# Building a Nanobody Interface on a Helical, Partly Greasy Surface

Some protein surfaces ask two things of a binder at once. This one, on a DUF4258 domain-containing protein from Sphingomonadaceae, offers a nonpolar groove lined with aromatic and aliphatic side chains, bordered by polar and charged groups. A binder has to bury greasy side chains in the groove while giving the polar rim partners it can accept. The binder here is a nanobody, a single antibody domain that makes most of its contacts through three loops, CDR1 to CDR3. Every structure and every verdict on binding below was computed, not measured at the bench.

Target sequence: MIGTHYAVNAPMTNHALCRQQQRSIPQAVIDALLDFGERRPAGDGAESVYFTKRTWRRFASYVGVAVKGFERYRSCYVIEARDGTIVTAAFRH

Starting nanobody: EVQLQESGGGLVQAGGSLRLSCAASGRTFSISYMGWFRQAPGKEREFVAEIRIDDGSTYYADSVKGRFTISRDNAKNTVYLQMNSLKPEDTAVYYCAAFVYSSGFSFYWGQGTQVTVSS

Predicted structure:
């Protein structure tokens, strides 16, 4: 929601539905991506969700100094299917 | 608003076991996930395991899957990491983490506990 900050509303926590290896990405990071990330079409109704400089800054402003433990995950992205299933969670190159 | 205290680290021989504990205090009812990360000298902090508080679902890094088990007690304020079949490459400072996704978005870290696995 633009202009409001809400609690994460359970977009998907169905860990059994992640088809591609997450390369040790915690589920909590996936939830953060779904709430803060920039979205772009990825074919077949799916979306690519990832941090930009701006969305990472917004996320970092929420978590404060604790974000320093998560810098490696700035390059993570997910592919979310139309039904909300996380098809892929991985690091960008 | 949430404080985390780890315990249970130490020196152990390769092949051995340790059990780490993390006690949460403060606004613990709002915690969505608790988990463990580790950091070896000269490396970035990496994910180890996490548990979703509301349904008990567990998630593990590939490097520890089958050897480590995350669990929580009935009070739901403490999580454990049972580490079996330890290897020298498991040597690190282990950090407890708590993640809150209600009415805001927050992460909390503990202070860390050292695990050293001798060969």
């Amino acid at each position: 929601m633009i202009g409001t900050h809400y609690a994460v509303n359970a977009p998907m926590t169905n860990h059994a539905l992640c088809r591609q290896q997450q390369r040790s990405i915690p589920q909590a990071v996936i939830d953060a991506l779904l709430d803060f990330g920039e979205r772009r079409p990825a074919g077949d109704g799916a979306e690519s969700v990832y941090f930009t400089k701006r969305t990472w800054r917004r996320f970092a402003s929420y978590v404060g100094v604790a974000v320093k433990g998560f810098e490696r995950y700035r390059s993570c992205y997910v592919i979310e299917a139309r039904d909300g299933t996380i098809v892929t969670a991985a690091f960008r190159h | 608003e949430v404080q985390l205290q780890e315990s249970g680290g130490g020196l152990v021989q390769a092949g051995g076991s340790l059990r780490l504990s993390c006690a949460a205090s403060g606004r613990t009812f709002s915690i969505s996930y608790m988990g463990w990360f580790r950091q070896a000298p000269g490396k970035e902090r990496e994910f180890v395991a996490e548990i979703r508080i509301d349904d008990g679902s567990t998630y593990y890094a590939d490097s520890v899957k089958g050897r480590f088990t995350i669990s929580r007690d009935n009070a739901k304020n403490t999580v454990y990491l049972q580490m079996n079949s330890l290897k020298p490459e498991d040597t690190a400072v282990y950090y407890c983490a708590a993640f809150v996704y209600s009415s805001g978005f927050s992460f909390y870290w503990g202070q860390g506990t050292q695990v050293t696995v001798s060969s």

Residues are numbered sequentially along each chain. Each mutant was built on the current lead, and its swaps were kept only if it was predicted to bind better.

## The starting interface

In the starting model, binder Phe105 and Phe107 in CDR3 filled the groove around the target's Phe59 and Val63, with binder Phe99 nearby against target Ala28 and Phe70. On the rim, binder Tyr33 hydrogen-bonded to target Asp31, the side chain of binder Glu50 to the backbone of target Gln27 and Ala28, and binder Glu44 formed a salt bridge with target Arg72.

## CDR3 in the groove

The first mutant combined Phe99 to Leu with Phe105 to Trp. With both applied, binding to the target was presumably reduced, so the starting design remained the lead. Phe105 had packed among target Ala32, Phe36, Phe59, Tyr62 and Val63, and Phe99 against Ala28 and Phe70; the model gave neither replacement a reliable position. Tryptophan is bulkier than phenylalanine and may have fitted the groove poorly, but the two swaps cannot be separated.

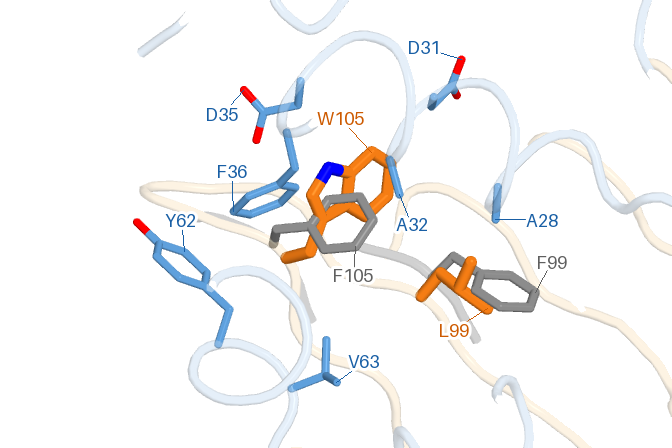
Phe99 to Leu and Phe105 to Trp, with the old side chains in gray, the new ones in orange and target residues, including Ala28, Ala32, Tyr62 and Val63, in blue. In every panel, a dashed line is a polar contact in that particular model; only those that persist from model to model count as bonds in the text.

## Position 59 in CDR2

Next came Tyr59 to Leu, alone. It would seem that this swap left affinity for the target higher, by prediction, and Leu59 was carried forward. Tyr59 had packed on target Gln27, whereas Leu59 only grazed Ile25 and Pro26. The whole pose shifted, however: binder Arg45 now packed on target Gly69, the backbone of binder Asp62 hydrogen-bonded to Ser24, and Phe105 reached Asp31, while Tyr33 lost its hydrogen bond to Asp31. The predicted gain probably owed more to this resettling than to leucine's own slight contact.

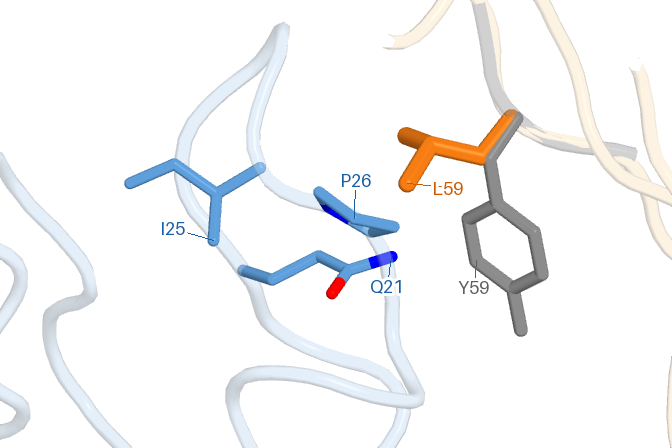
Tyr59 to Leu, with the old binder laid onto the new pose beside target Gln21, Ile25 and Pro26.

## The CDR3 loop and its neighbors

The following mutant carried Ser106 to Gly. The swap appeared detrimental to predicted binding, and the current lead stood. Neither serine nor glycine touched the target steadily. Elsewhere, Leu59 gained packing on target Pro26, but binder Glu46 lost its contact with Arg72. Glycine makes a chain more flexible, which may have loosened the loop, though the contacts do not prove it.

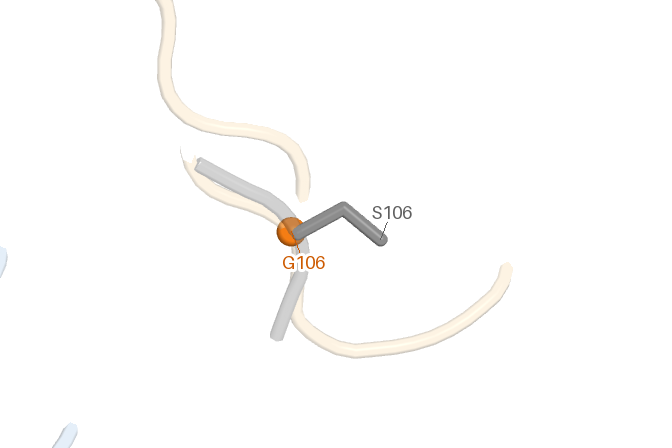
Ser106 to Gly, with the old binder laid onto the new pose and no target residue close enough to be drawn.

Asp54 to Ser in CDR2 was then paired with Tyr101 to Phe in CDR3. Regarding the target, this variant was predicted to be a worse binder than the current lead, which was kept. Asp54 had no steady contact to lose. Tyr101 had packed on target Met12 and His15, and the model could not place its replacement dependably. Phenylalanine keeps the ring but drops the polar hydroxyl, a possible cost beside histidine, although Asp54 changed too.

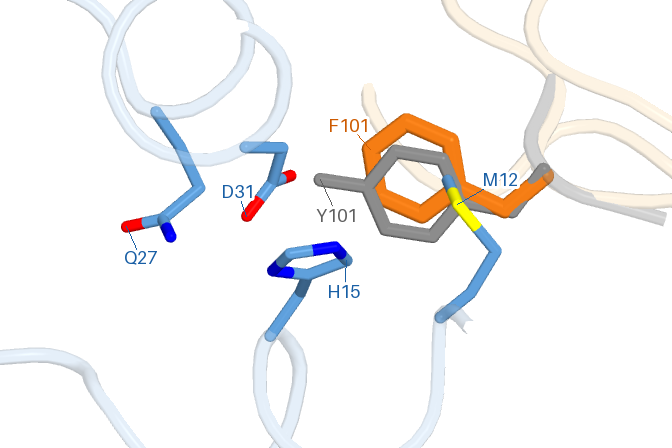
Tyr101 to Phe, with the variant laid onto the earlier design's pose near target Met12, His15, Gln27 and Asp31.

Four swaps came together in the next mutant: Phe29 to Asp, Ile53 to Leu, Leu59 back to Tyr, and Phe105 to Ile. Introducing them into the binder lowered its predicted affinity for the target, and none was kept. Phe105 had packed on target Met12, Asp31, Ala32, Asp35, Phe36 and Tyr62; Ile105 merely brushed Asp35. Tyr59 now packed on Gln21, and positions 29 and 53 stayed clear of the target. The smaller, non-aromatic side chain at 105 plausibly left the groove underfilled, but the pose had moved and the other swaps may have contributed.

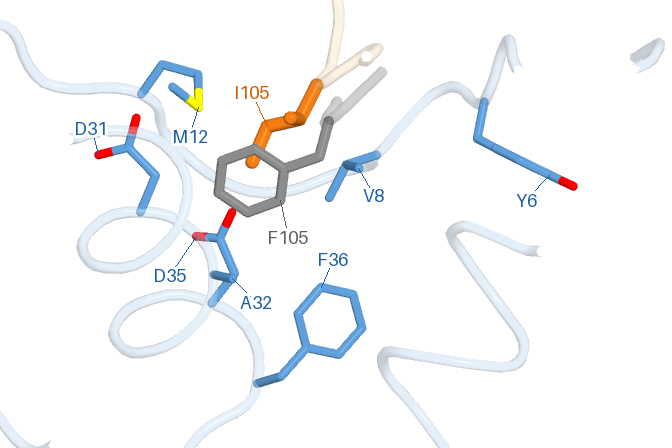
Phe105 to Ile, among target residues including Met12, Asp31, Ala32, Asp35 and Phe36.

Ser103 to Gly was tried by itself. In terms of predicted binding, it was a step backward from the current lead, which was retained. Ser103 had made only a light contact with target Tyr62, and Gly103 made none that lasted. Losing that small side chain is the one visible change, and it may not be the whole explanation.

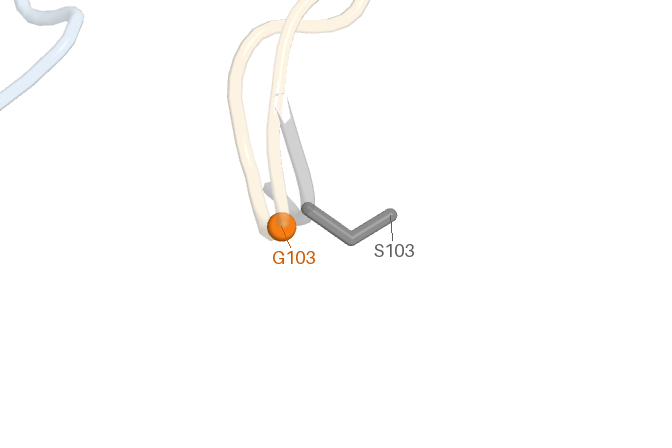
Ser103 to Gly, with the old binder laid onto the new pose and no target residue close enough to be drawn.

## The aromatic cluster and its surroundings

A broader mutant joined Asp54 to Leu, Gly104 to Ala, Phe105 to Leu and Phe107 to Tyr. With these applied, binding was presumably much reduced, according to the prediction, and the lead did not change. No dependable placement emerged for any of the new side chains. The lead had used Phe105 against target Ala32 and Phe36, and Phe107 against Phe59 and Phe70. Tyr107 would bring a polar hydroxyl into that nonpolar setting, one possible cost among four changes.

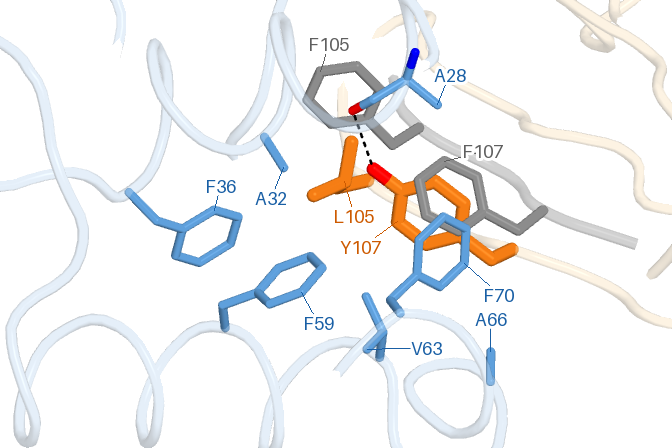
Phe105 to Leu and Phe107 to Tyr, near target residues including Ala32, Phe36, Phe59 and Phe70.

Another group held Tyr33 to Leu, Asp55 to Glu, Tyr101 to Phe and Phe105 to Arg. It would seem that together they left predicted affinity far lower, so the lead carried on. Tyr33 had packed on target Gln27, Tyr101 on Met12 and His15, and Phe105 in the groove; the modelled complex no longer held together convincingly. Arginine's charge is ill suited to the nonpolar surroundings Phe105 had occupied, but no single swap can be blamed.

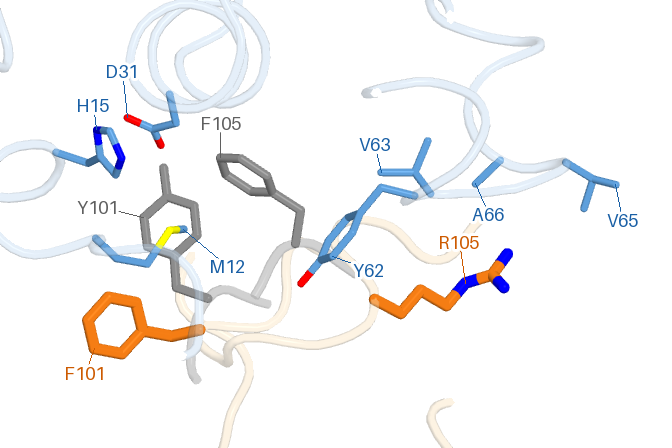
Tyr101 to Phe and Phe105 to Arg, with the variant laid onto the earlier design's pose near target residues including Met12, His15, Tyr62 and Val63.

Tyr33 to Ala, Leu59 to Ile, Ser102 to Asn and Phe107 to Trp were introduced together. The set appeared strongly detrimental to predicted binding and was dropped. The model offered no trustworthy position for the new residues. Ala33 gives up the large aromatic side chain that had covered target Gln27, and Trp107 asks for more room beside Phe59 and Phe70; either could have mattered.

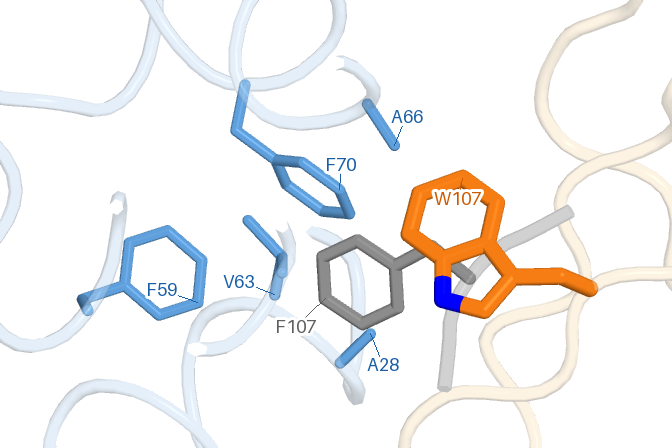
Phe107 to Trp, near target Ala28, Phe59, Val63, Ala66 and Phe70.

The next combination was Ser57 to Thr, Tyr101 to Phe, Ser103 to Arg and Gly104 to Tyr. Regarding the target, this variant was predicted to be a far worse binder than the current lead, which was kept. Ser57 had no steady contact, while Ser103 and Gly104 had touched target Tyr62 only lightly. Putting large side chains at both 103 and 104 may have crowded this part of CDR3, but the unsettled model cannot confirm it.

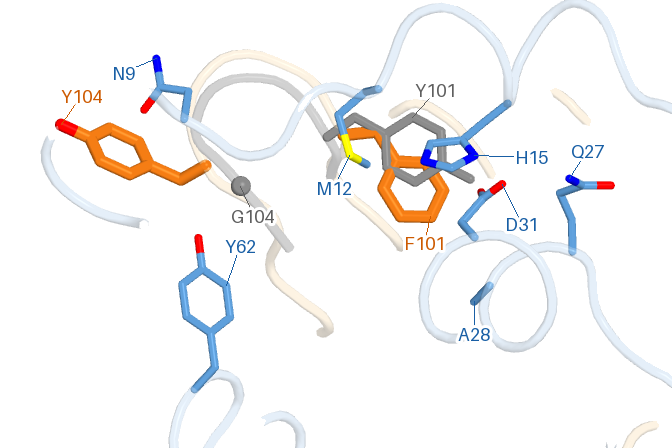
Tyr101 to Phe and Gly104 to Tyr, with the variant laid onto the earlier design's pose near target residues including Met12, His15, Asp31 and Tyr62.

Then Glu50 to Gly, Phe99 to Tyr, Gly104 to Leu and Phe107 to Ile were made at once. Introducing them into the binder lowered its predicted affinity for the target by a wide margin, and all were discarded. The side chain of Glu50 had hydrogen-bonded to the backbone of target Gln27, an interaction glycine cannot replace. That loss is a likely contributor, not a proven cause, since three CDR3 positions changed as well.

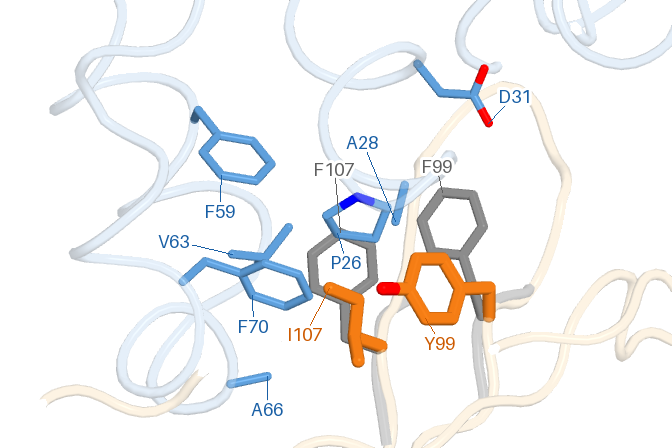
Phe99 to Tyr and Phe107 to Ile, with the variant laid onto the earlier design's pose near target residues including Ala28, Asp31, Phe59 and Phe70.

Tyr101 to Trp stood alone, which makes it a cleaner test. In terms of predicted binding, it was a large step backward from the current lead, and Tyr101 stayed. The tyrosine had packed on target Met12 and His15; the tryptophan found no reliable place. Because nothing else changed, the predicted loss belongs to this swap, perhaps because the bulkier side chain did not fit.

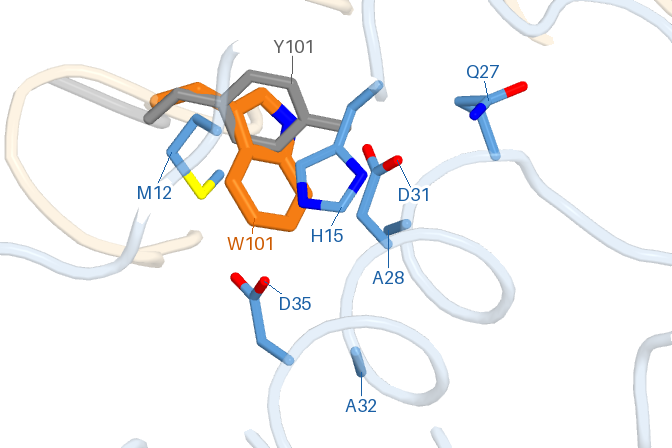
Tyr101 to Trp, with the variant laid onto the earlier design's pose near target residues including Met12, His15, Gln27 and Asp31.

## The tip of CDR3

Gly104 to Ile was also made singly. With it applied, binding to the target was presumably reduced, by prediction, and Gly104 was retained. The glycine had lightly touched target Met12 and Tyr62; the isoleucine kept only a light touch on Tyr62, and binder Asp62 lost its packing on target Arg23. The added bulk evidently bought no useful contact in the model.

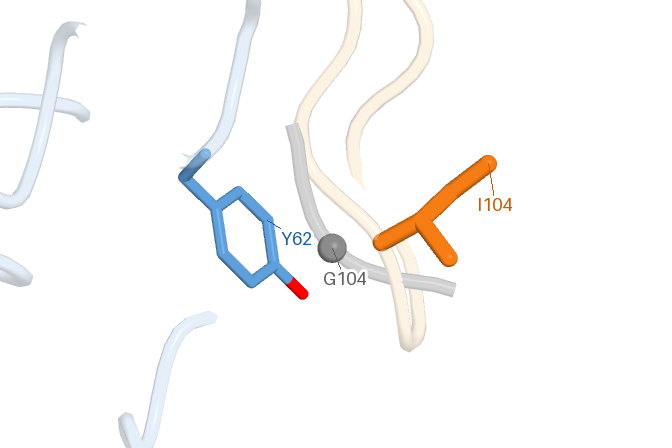
Gly104 to Ile, with the old binder laid onto the new pose beside target Tyr62.

The mutant after that contained Glu50 to Ile, Arg52 to Asp, Ser102 to Tyr and Phe105 to Arg. It would seem that these swaps left predicted affinity much lower, and the lead was unchanged. Positions 52 and 102 had no steady contacts in the lead, but Glu50 held the backbone of target Gln27 and Phe105 sat in the groove. Isoleucine cannot make Glu50's hydrogen bond, a plausible part of the loss alongside the charge introduced at 105.

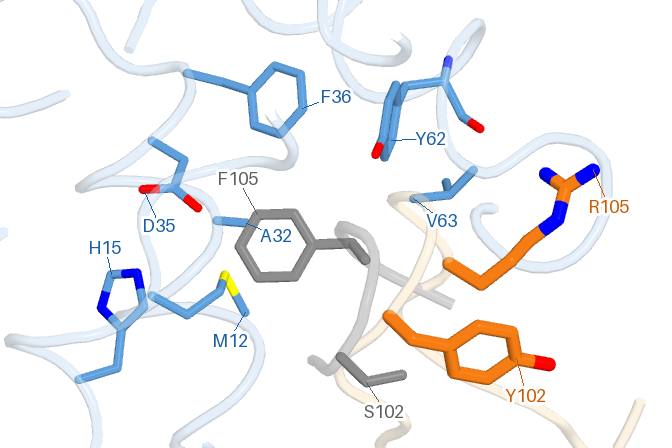
Ser102 to Tyr and Phe105 to Arg, with the variant laid onto the earlier design's pose near target residues including Met12, His15, Phe36 and Tyr62.

Arg52 to Asn, Asp54 to Pro, Tyr101 to Asp and Phe107 to Tyr followed as a set. They appeared highly detrimental to predicted binding, and the lead stayed in place. Asp101 would replace an aromatic ring with a small charged group where Tyr101 had packed on target Met12 and His15. That may help explain why the model lost a settled arrangement, though the effects cannot be divided.

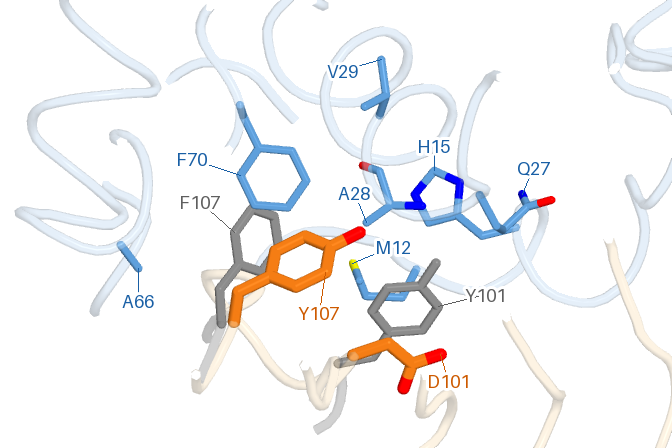
Tyr101 to Asp and Phe107 to Tyr, with the variant laid onto the earlier design's pose near target residues including Met12, His15, Ala66 and Phe70.

## CDR2 and CDR1 at the rim

Ser57 to Tyr in CDR2 was combined with Phe107 to Val in CDR3. Regarding the target, this variant was predicted to be a far better binder than the current lead, and both swaps were carried forward. Ser57 had touched nothing steadily, whereas Tyr57 packed on target Leu17, a sensible pairing of an aromatic ring with a nonpolar side chain. Val107 kept Phe70 and exchanged Phe59 for Ala66. In the shifted pose, binder Tyr33 hydrogen-bonded to target Asn14 and Arg52 packed on Leu17, while Glu50 lost its packing on Gln27 and Asp62 its contacts with Arg23 and Ser24. The credit cannot be split between the two swaps.

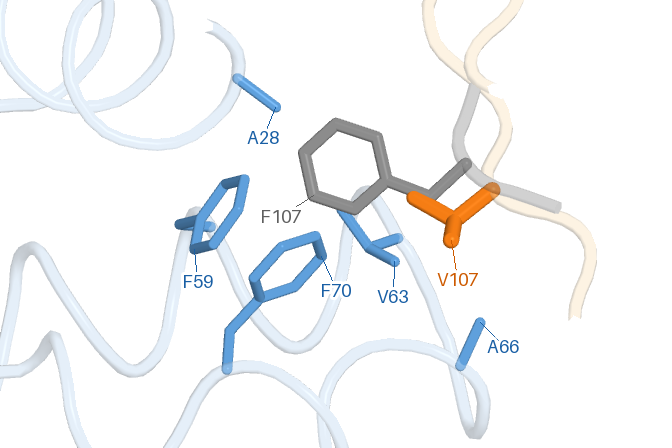
Phe107 to Val, near target Ala28, Phe59, Val63, Ala66 and Phe70.

Tyr33 to Glu and Tyr57 to Arg were tested on this new lead. Introducing them into the binder greatly lowered its predicted affinity for the target, and both tyrosines were kept. Tyr33 had packed on target Asn14 and Gln27 and hydrogen-bonded to Asn14, while Tyr57 had covered Leu17. Both swaps remove an aromatic ring and add charge, a likely handicap, and the model did not place either replacement with confidence.

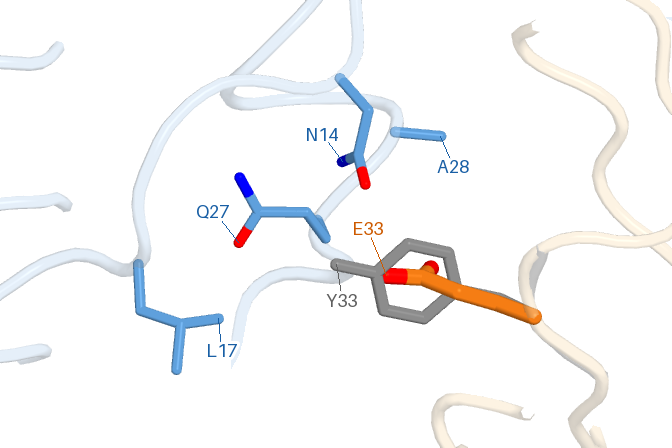
Tyr33 to Glu, with the variant laid onto the earlier design's pose near target Asn14, Leu17, Gln27 and Ala28.

## CDR2 and CDR3 together

Leu59 to Tyr, Phe99 to Tyr, Ser102 to Arg and Val107 to Phe were combined, returning positions 59 and 107 to their starting residues. In terms of predicted binding, the set was an improvement over the current lead, and all four swaps were adopted. Leu59 had packed on target Gln21; Tyr59 packed on Gln22 and Ser24, and its side chain hydrogen-bonded to the backbone of Ser24. Tyr99 hydrogen-bonded to Asp31, a contact Phe99 could not make. Phe107 packed on Ala28 and Phe70, and Arg102 touched nothing steadily. Tyr33 lost its contacts with Asn14, so the added polar contacts are a reasonable but partial explanation.

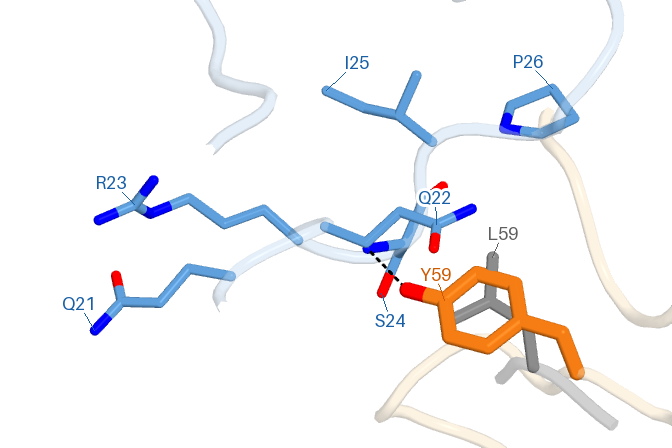
Leu59 to Tyr, near target residues including Gln21, Gln22, Ser24 and Pro26.

## The finished interface

That last mutant was the best design overall, predicted to bind far better than the starting nanobody. It differs from the start by Ser57 to Tyr, Phe99 to Tyr and Ser102 to Arg.

Final nanobody: EVQLQESGGGLVQAGGSLRLSCAASGRTFSISYMGWFRQAPGKEREFVAEIRIDDGYTYYADSVKGRFTISRDNAKNTVYLQMNSLKPEDTAVYYCAAYVYRSGFSFYWGQGTQVTVSS

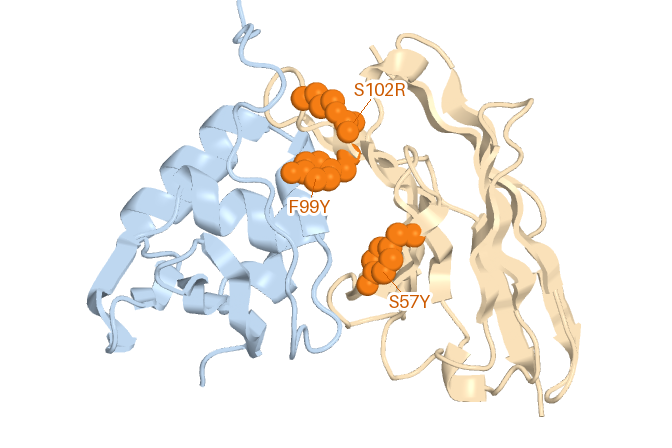
The whole final complex, with the target in pale blue, the binder in pale orange and the side chains that differ from the start as orange spheres.

## What this target wants from a binder

The predictions favor a large aromatic residue at the center of the groove. Binder Phe105 packed there among target Ala28, Ala32, Phe59, Tyr62 and Val63, and every mutant that replaced it, with Trp, Ile, Leu or Arg, was predicted to be worse, though always alongside other swaps. Position 107 looks more tolerant: Phe and Val both featured in leads, while mutants carrying Tyr, Trp or Ile there fell back, again in company.

Around the rim, tyrosine suits several places. The predictions favor keeping Tyr101 near target His15; its change to Trp was damaging on its own, and mutants with Phe or Asp there also lost ground. Tyr33 is worth keeping on similar, less isolated evidence. Tyr99 can reach target Asp31, but it appeared in both a failed set and the best design, so its value seems to depend on its surroundings. Position 59 is equally dependent on context: Leu helped at first, and Tyr served in the final design. Tyr57 arrived with a large predicted gain, yet it makes no steady contact in the final model, so its role remains uncertain.

Glu50 deserves protection for its hydrogen bond to the backbone of target Gln27, since both mutants lacking it did much worse, though neither isolated it. At the CDR3 tip, the predictions favor leaving Ser103, Gly104 and Ser106 alone: Gly, Ile and Gly, respectively, each cost predicted binding as single swaps. Above all, avoid charge at position 105, and be wary of changing several contact residues at once, because a loss then teaches little about its cause.